A nanobody against a transcriptional repressor from a Clostridiaceae bacterium

The site on this repressor poses a problem of mixed chemistry. Its helices bear charged side chains alongside nonpolar ones, and the neighboring strands add methionines and a phenylalanine. A binder must cover oily surface without stranding a charge away from water. Nothing here is measured: structures and outcomes alike are computed predictions.

The target, possibly one domain of the protein: MKRKAVPRKTQQRQLISKCLHELCHPSAEDVWNCVRKEIPGVNKTTIYRNLRRMVDEGELKCFMTDSGVMLFDSTLDRHYHLRCDKCGKISDIPSALFDRIAEIMQKEKQFKITDYNLTLSGICADCQERANRKTSNPDQDLGS

The starting nanobody: EVQLVESGGGLVQAGGSLRLSCVASGIDDGDFYQAWYRQPPGNERDWVATIFGDEPYLADSVKGRFTVSRDNAKNTLYLQMNSLEPEDTATYYCWDYFDAIWGQGTLVTVSS

Structure prediction before any mutation:
């Protein structure tokens, strides 16, 4: 039994999403170049319309550079900042758990959540490892 | 084929206002990604403002003084320039991101 072909619009949207996750803050042209590796005939207008739709739907964020080039951020909306209390390093981690908190708040408060941002403070792995090396030095335990 | 024609430039006193227009022809759909750039005499071309869909974006140097807008029925991009300063003197260009084309430019001269 032969499989049916996937509709071209659905394939294009899936490939655009893949390219957005592989690239770091790409421009629309960067996405177009990535997509055309698999679909050589895809035009820029198709890419730009999909990117605009994704921004309008809240799946992407965009920002304008000083040179007038728009960049897209696929690490959007629903990620968490971890801040190290020791060194001040800030990391981004998306978490589905906090998406469930937004759903609960929408049901309990009848309030439409459109965005959130959460910063957690702690100690990063590098700072933890450094502290562990100091405490695991065994030279001080001399029994007599 | 897309063509862009700018108009509305001229000589204006500092503190004055001008509205630039960029009429586009050959565009087949309603999706727009267009900008204004300017080139001061003897300098590089600088970004001024962009329309992406319905959302305007402005360079920091012109925020609060300039407004970018689009009339989709007339296929025309506008730049409203208020509180003009001599540093705004430049040739202003319309740019279409989709087709990667420039207009021919319109000169704005702001006298002190």

Both chains are numbered sequentially, without an antibody numbering scheme. Each step is compared with the parent sequence, meaning the best design so far.

Step 1. The binder changes from Y to F at position 33, in CDR1, and from Y to K at position 57, in CDR2. Y33 rests against the target's Y48, and Y57 against its M64 and M70. This binder should bind far less avidly than the parent sequence, which is retained. No reliable bound arrangement emerges. A charged lysine seems a poor partner for two methionines, but the mutations are not tested separately.

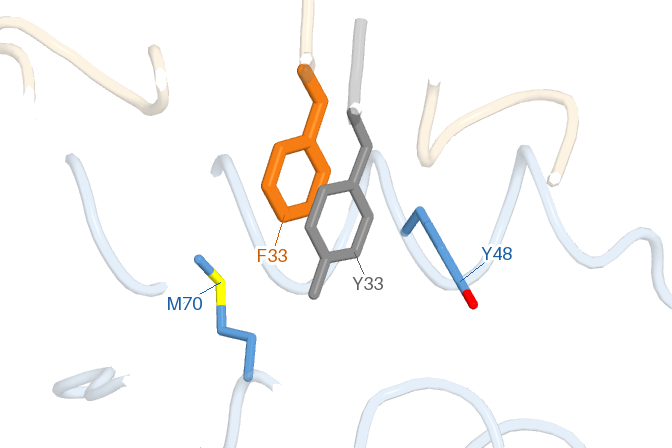
Y to F at binder position 33 with target Y48 and M70; in the close-ups, old side chains are gray, new ones orange and target residues blue. Dashes in these pictures mark polar contacts in a single prediction; some don't hold up in repeat predictions, and the text doesn't count them.

Step 2. T becomes V at position 50, and Y becomes N at position 57. Both original CDR2 residues touch the target's M64, and Y57 also reaches M70. The predicted verdict for binding is severe impairment, and the pair is discarded. The binder cannot be placed with confidence. Small, polar asparagine may cover the methionines poorly, though valine could share the blame.

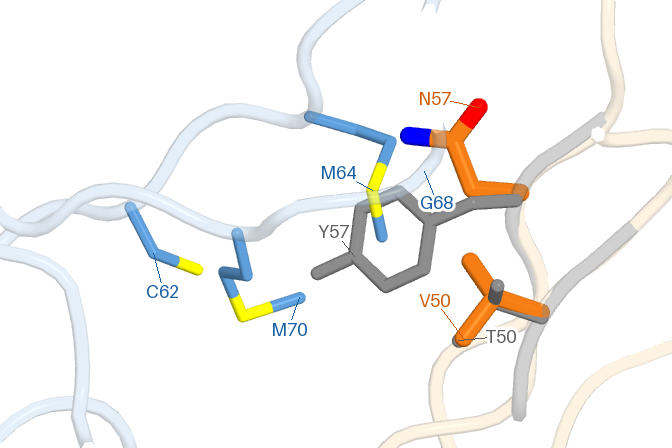
T to V at position 50 and Y to N at position 57, overlaid on the earlier pose, with target C62, M64, G68 and M70.

Step 3. Y to G at position 57 removes the side chain lying over the target's M64 and M70. What this does, in the model, is greatly reduce binding, so tyrosine stays. The complex is again uncertain. This single mutation isolates position 57, and together with the lysine and asparagine variants it suggests a need for broad nonpolar cover there.

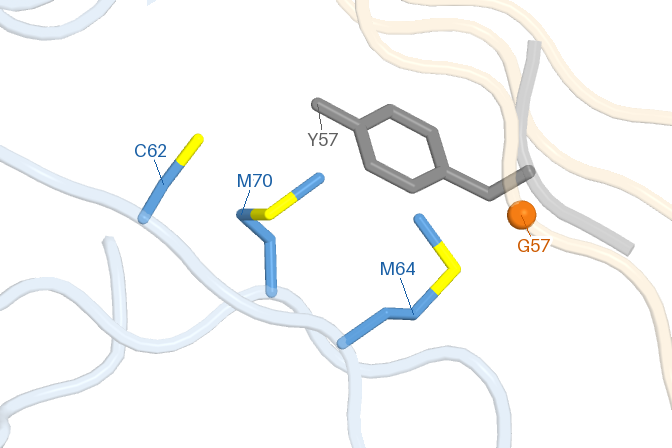
Y to G at position 57, with target C62, M64 and M70.

Step 4. F to D at position 52 replaces a CDR2 ring that meets the target's R52, M70 and F72. The mutant is expected to bind much less avidly than the parent sequence and is dropped. It has no dependable docking geometry. Aspartate might pair with the arginine, but probably cannot replace the ring's surface, and shedding water beside methionine and phenylalanine is costly for a charge.

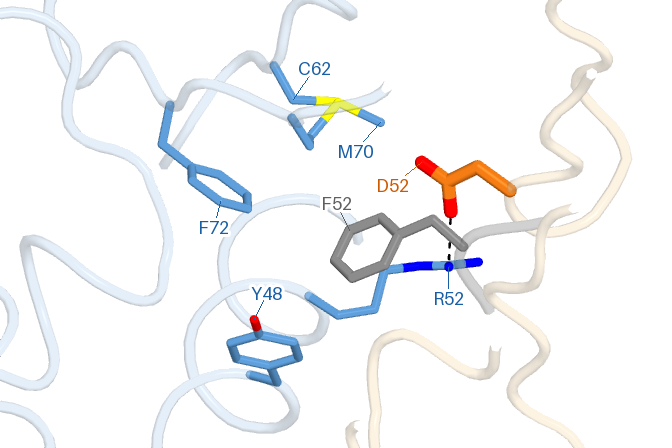
F to D at position 52, with target Y48, R52, C62, M70 and F72.

Step 5. The mutation is T to P at position 50, where threonine touches the target's M64. If it is introduced, the computed verdict is a large impairment, so threonine remains. No trustworthy complex is obtained. Proline lacks a backbone NH and may distort the strand leading into CDR2.

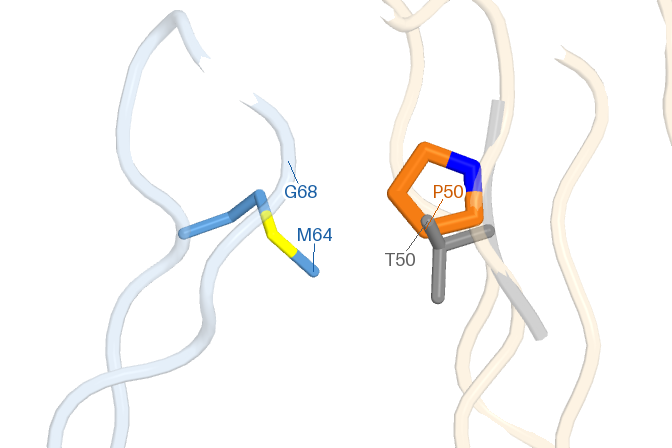
T to P at position 50, overlaid on the earlier pose, with target M64 and G68.

Step 6. CDR2 receives E to R at position 55 and Y to F at position 57. E55 has no persistent partner, while Y57 covers the target's M64 and M70. Together the mutations boost predicted binding, and this design becomes the parent sequence. R55 lies against the target's V55 and forms a salt bridge with D56, while F57 keeps both methionines and adds C62. The binder shifts, losing the hydrogen bond from its framework Y37 to the target's S67 backbone. Charge complementarity and a less polar ring are both plausible benefits, and neither can be credited alone.

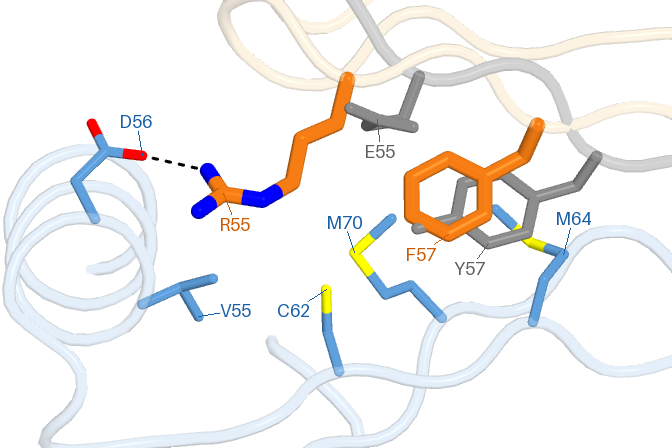
E to R at position 55 and Y to F at position 57, with target V55, D56, C62, M64 and M70.

Step 7. D to S at position 54 removes a CDR2 carboxylate close to the target's similarly charged D56. This binder should bind about as avidly as the parent sequence, which stands. Serine makes no lasting contact. Any repulsion relieved is apparently minor, perhaps because water screens it.

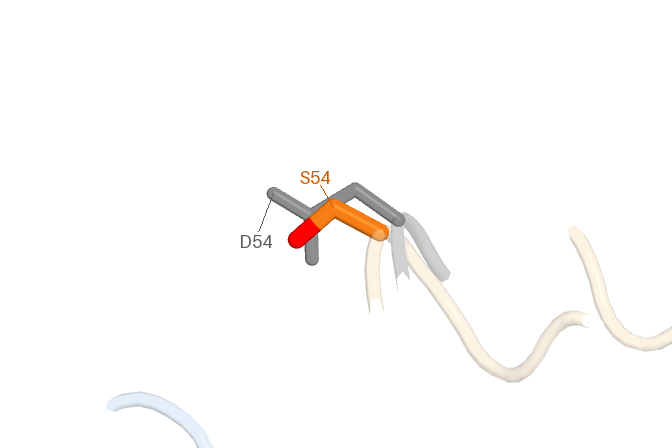
D to S at position 54, with no target residue near enough to draw.

Step 8. D to Q at position 28 alters a CDR1 residue with no regular target contact. The predicted verdict is essentially no change, and the mutation is not kept. Glutamine finds no partner either, so the charge here seems dispensable.

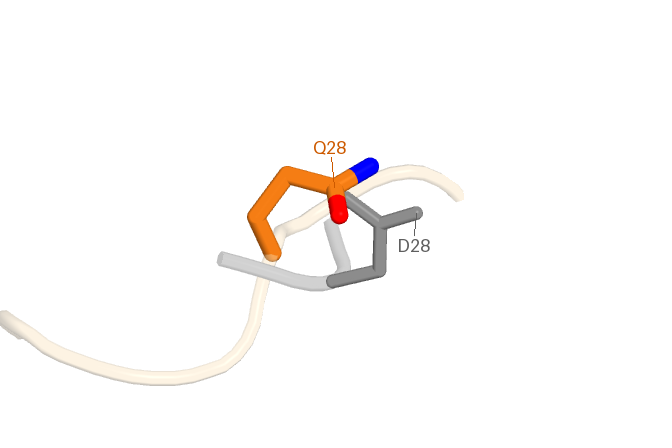
D to Q at position 28, with the old binder overlaid on the new pose and no target residue in range.

Step 9. The same unengaged residue changes from D to L at position 28. This leaves modelled binding much as it was, and aspartate is retained. Leucine also stays clear of the target, suggesting that polarity matters little here. The bond from binder Y37 to target S67 returns without evident benefit.

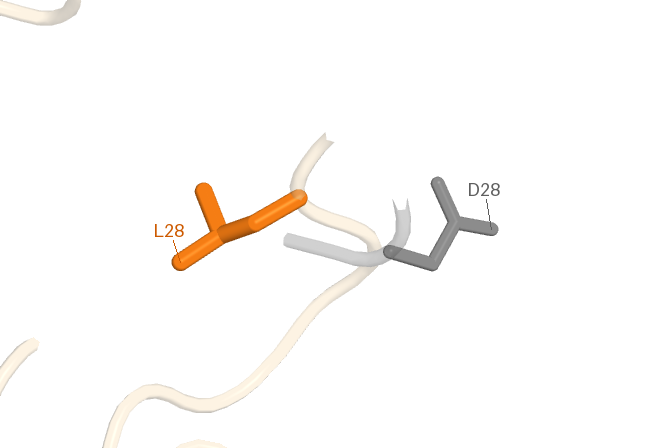
D to L at position 28, with the old binder overlaid on the new pose and no target residue in range.

Step 10. G to Q at position 26 adds a side chain where CDR1 has no stable hold on the target. The mutant should bind roughly as avidly as the parent sequence and is set aside. Glutamine makes no consistent contact, and a contact between binder Y33 and target M70 lapses at no apparent cost.

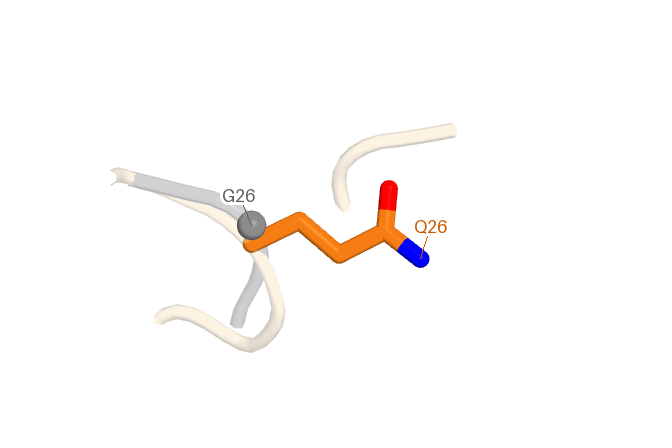
G to Q at position 26, with the old binder overlaid on the new pose and no target residue in range.

Step 11. In CDR3, Y becomes P at position 97, where tyrosine only grazes the target's Y48. The computed verdict is no appreciable change, so the parent sequence stays. Proline likewise brushes Y48, while the binder moves and its F52 gains the target's C62. The ring at position 97 appears to contribute little.

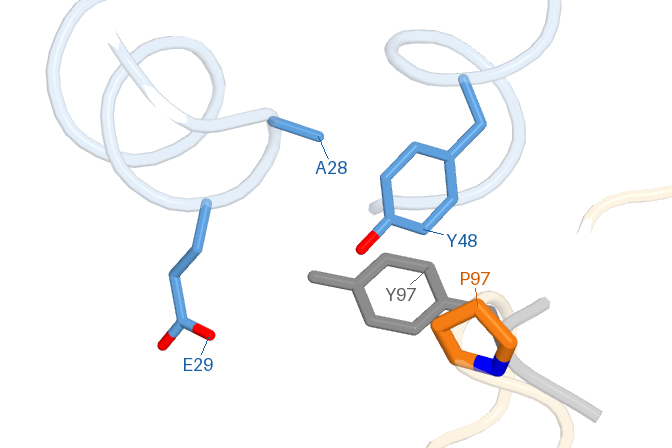
Y to P at position 97, with target A28, E29 and Y48.

Step 12. The mutations are D to E at position 29 and F to I at position 52. D29, paired with the target's R49 in the starting design, now has no steady partner; F52 meets the target's R52, M70 and F72. The pair reduces predicted binding and is rejected. E29 skims the target's R52, and I52 trades the ring's partners for M64. In the shifted complex, binder D31 loses its salt bridges to target R49 and R52. New contacts from the binder's D31 backbone, Y33 and Y37 to the target's R52, V55 and G68 backbone, respectively, evidently do not compensate. Loss of the ring is a likely cause, though it is not isolated.

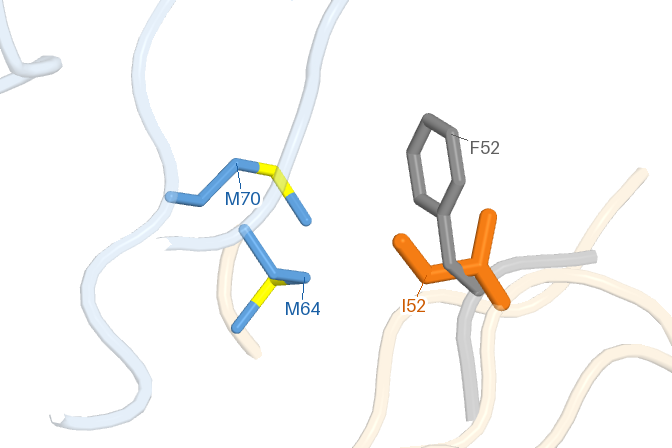
F to I at position 52, with the old binder overlaid on the new pose, and target M64 and M70.

Step 13. F to L at position 98 changes a CDR3 residue resting against the target's Y48. This binder should bind more avidly than the parent sequence, and it takes over that role. Leucine keeps Y48 and also reaches the target's K44. Binder Y37 regains its bond to target S67, while binder Y33 leaves target M70. The smaller, branched side chain may fit better between the tyrosine ring and the lysine's hydrocarbon stem.

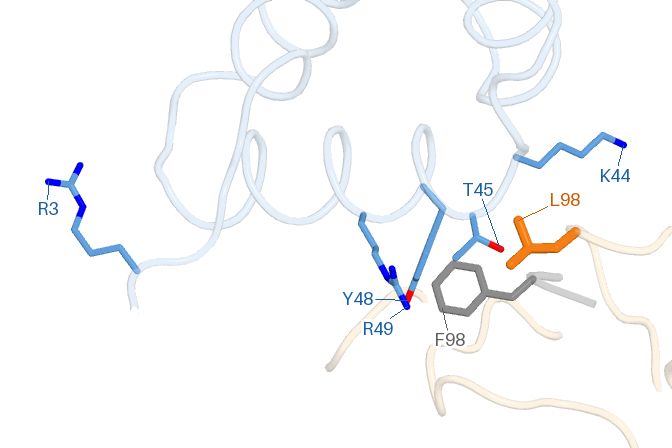
F to L at position 98, with target R3, K44, T45, Y48 and R49.

Step 14. D becomes S at position 54, and A becomes E at position 100, in CDR3. Neither original residue engages the target consistently in this parent sequence. The predicted verdict is little or no change, and neither mutation is adopted. S54 remains free, and binder Y33 recovers target M70. E100 forms a salt bridge with the target's K44 but approaches its E29, so attraction and repulsion may cancel.

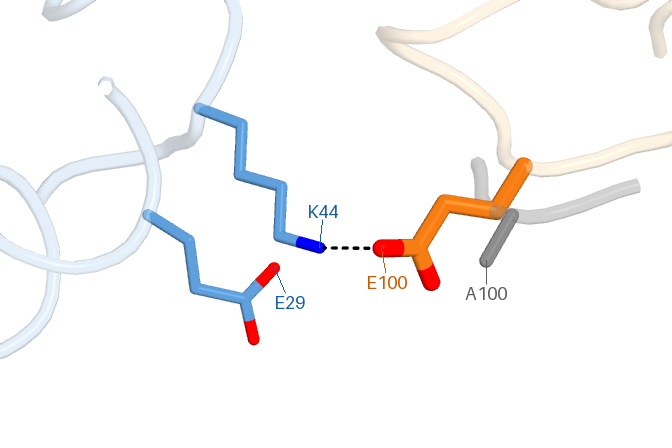
A to E at position 100, with target E29 and K44.

Step 15. A to E at position 100 now comes alone, again replacing an alanine without a partner. It leaves computed binding about where it was, so alanine stays. Glutamate again pairs with the target's K44 near its E29. A salt bridge beside a like charge need not bring a net gain.

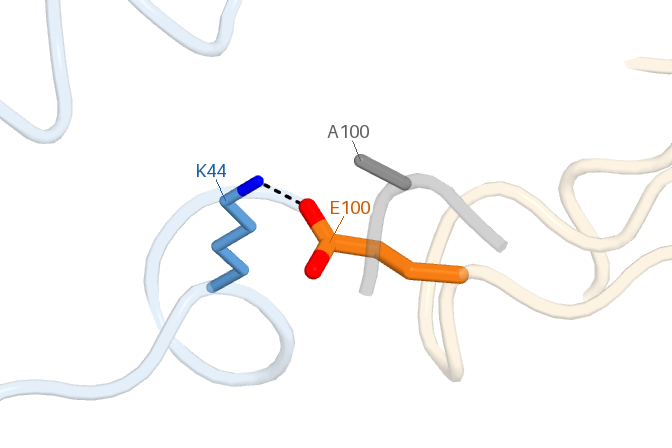
A to E at position 100, with target K44.

Step 16. D becomes Y at position 29, and F becomes L at position 52. D29 lacks a steady contact, whereas F52 touches the target's L51, R52, M70 and F72. The mutant should bind far less avidly than the parent sequence and is discarded. Y29 finds no partner, and L52 keeps only R52 and M70, although binder L98 gains target T45. Position 29 may contribute, but the aspartate, isoleucine and leucine variants together suggest that position 52 needs its ring.

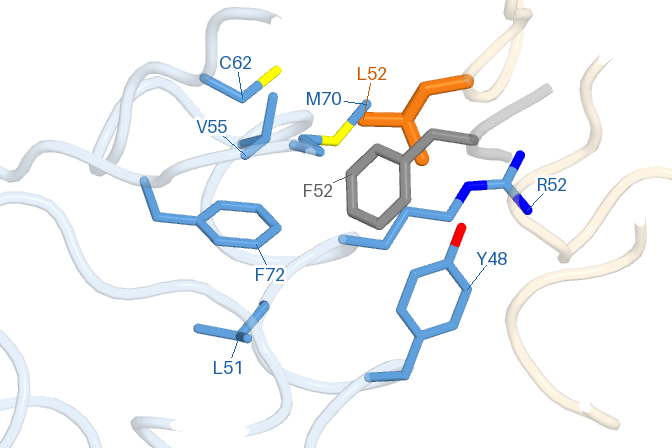
F to L at position 52, with target Y48, L51, R52, V55, C62, M70 and F72.

Step 17. G to D at position 30, in CDR1, accompanies L to Y at position 58, in CDR2. Neither original residue has a lasting target contact. The predicted verdict is no real change, and the parent sequence is kept. The replacements also make no stable contacts, which probably explains the indifference.

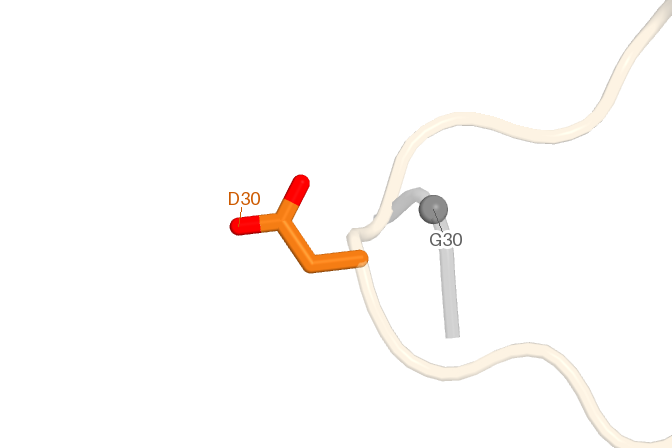
G to D at position 30, with no target residue near enough to draw.

The best design is that of step 13, carrying E to R at position 55, Y to F at position 57 and F to L at position 98. It is predicted to bind better than the starting nanobody, with moderate confidence in the modelled interface.

Its sequence: EVQLVESGGGLVQAGGSLRLSCVASGIDDGDFYQAWYRQPPGNERDWVATIFGDRPFLADSVKGRFTVSRDNAKNTLYLQMNSLEPEDTATYYCWDYLDAIWGQGTLVTVSS

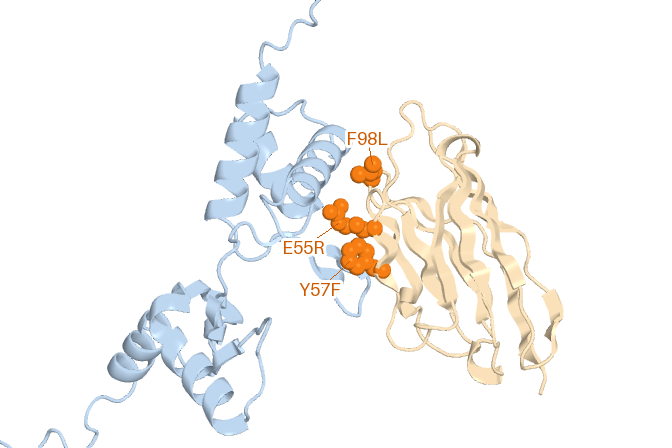
The final complex, with the target pale blue, the binder pale orange and side chains that differ from the start as orange spheres.

For this target, the predictions favor aromatic cover from CDR2: phenylalanine at binder position 52 against the target's L51, R52, M70 and F72, and a ring at position 57 over M64 and M70. Binder W47 and T50 extend that cover on M64. Around it, the favored design places arginine at position 55 opposite the target's D56, a gain seen only together with F57, and leucine at position 98 against K44 and Y48. It also retains binder D31 opposite target R49, Y33 against Y48, and hydrogen bonds from Y37 and Y97 to the target's S67 and G68 backbone, though Y97 appears replaceable. The predictions argue against charged, small or aliphatic replacements at position 52, loss of the ring at 57, and proline at 50. They offer little reward for the changes tried at positions 26, 28, 30, 54, 58 and 100.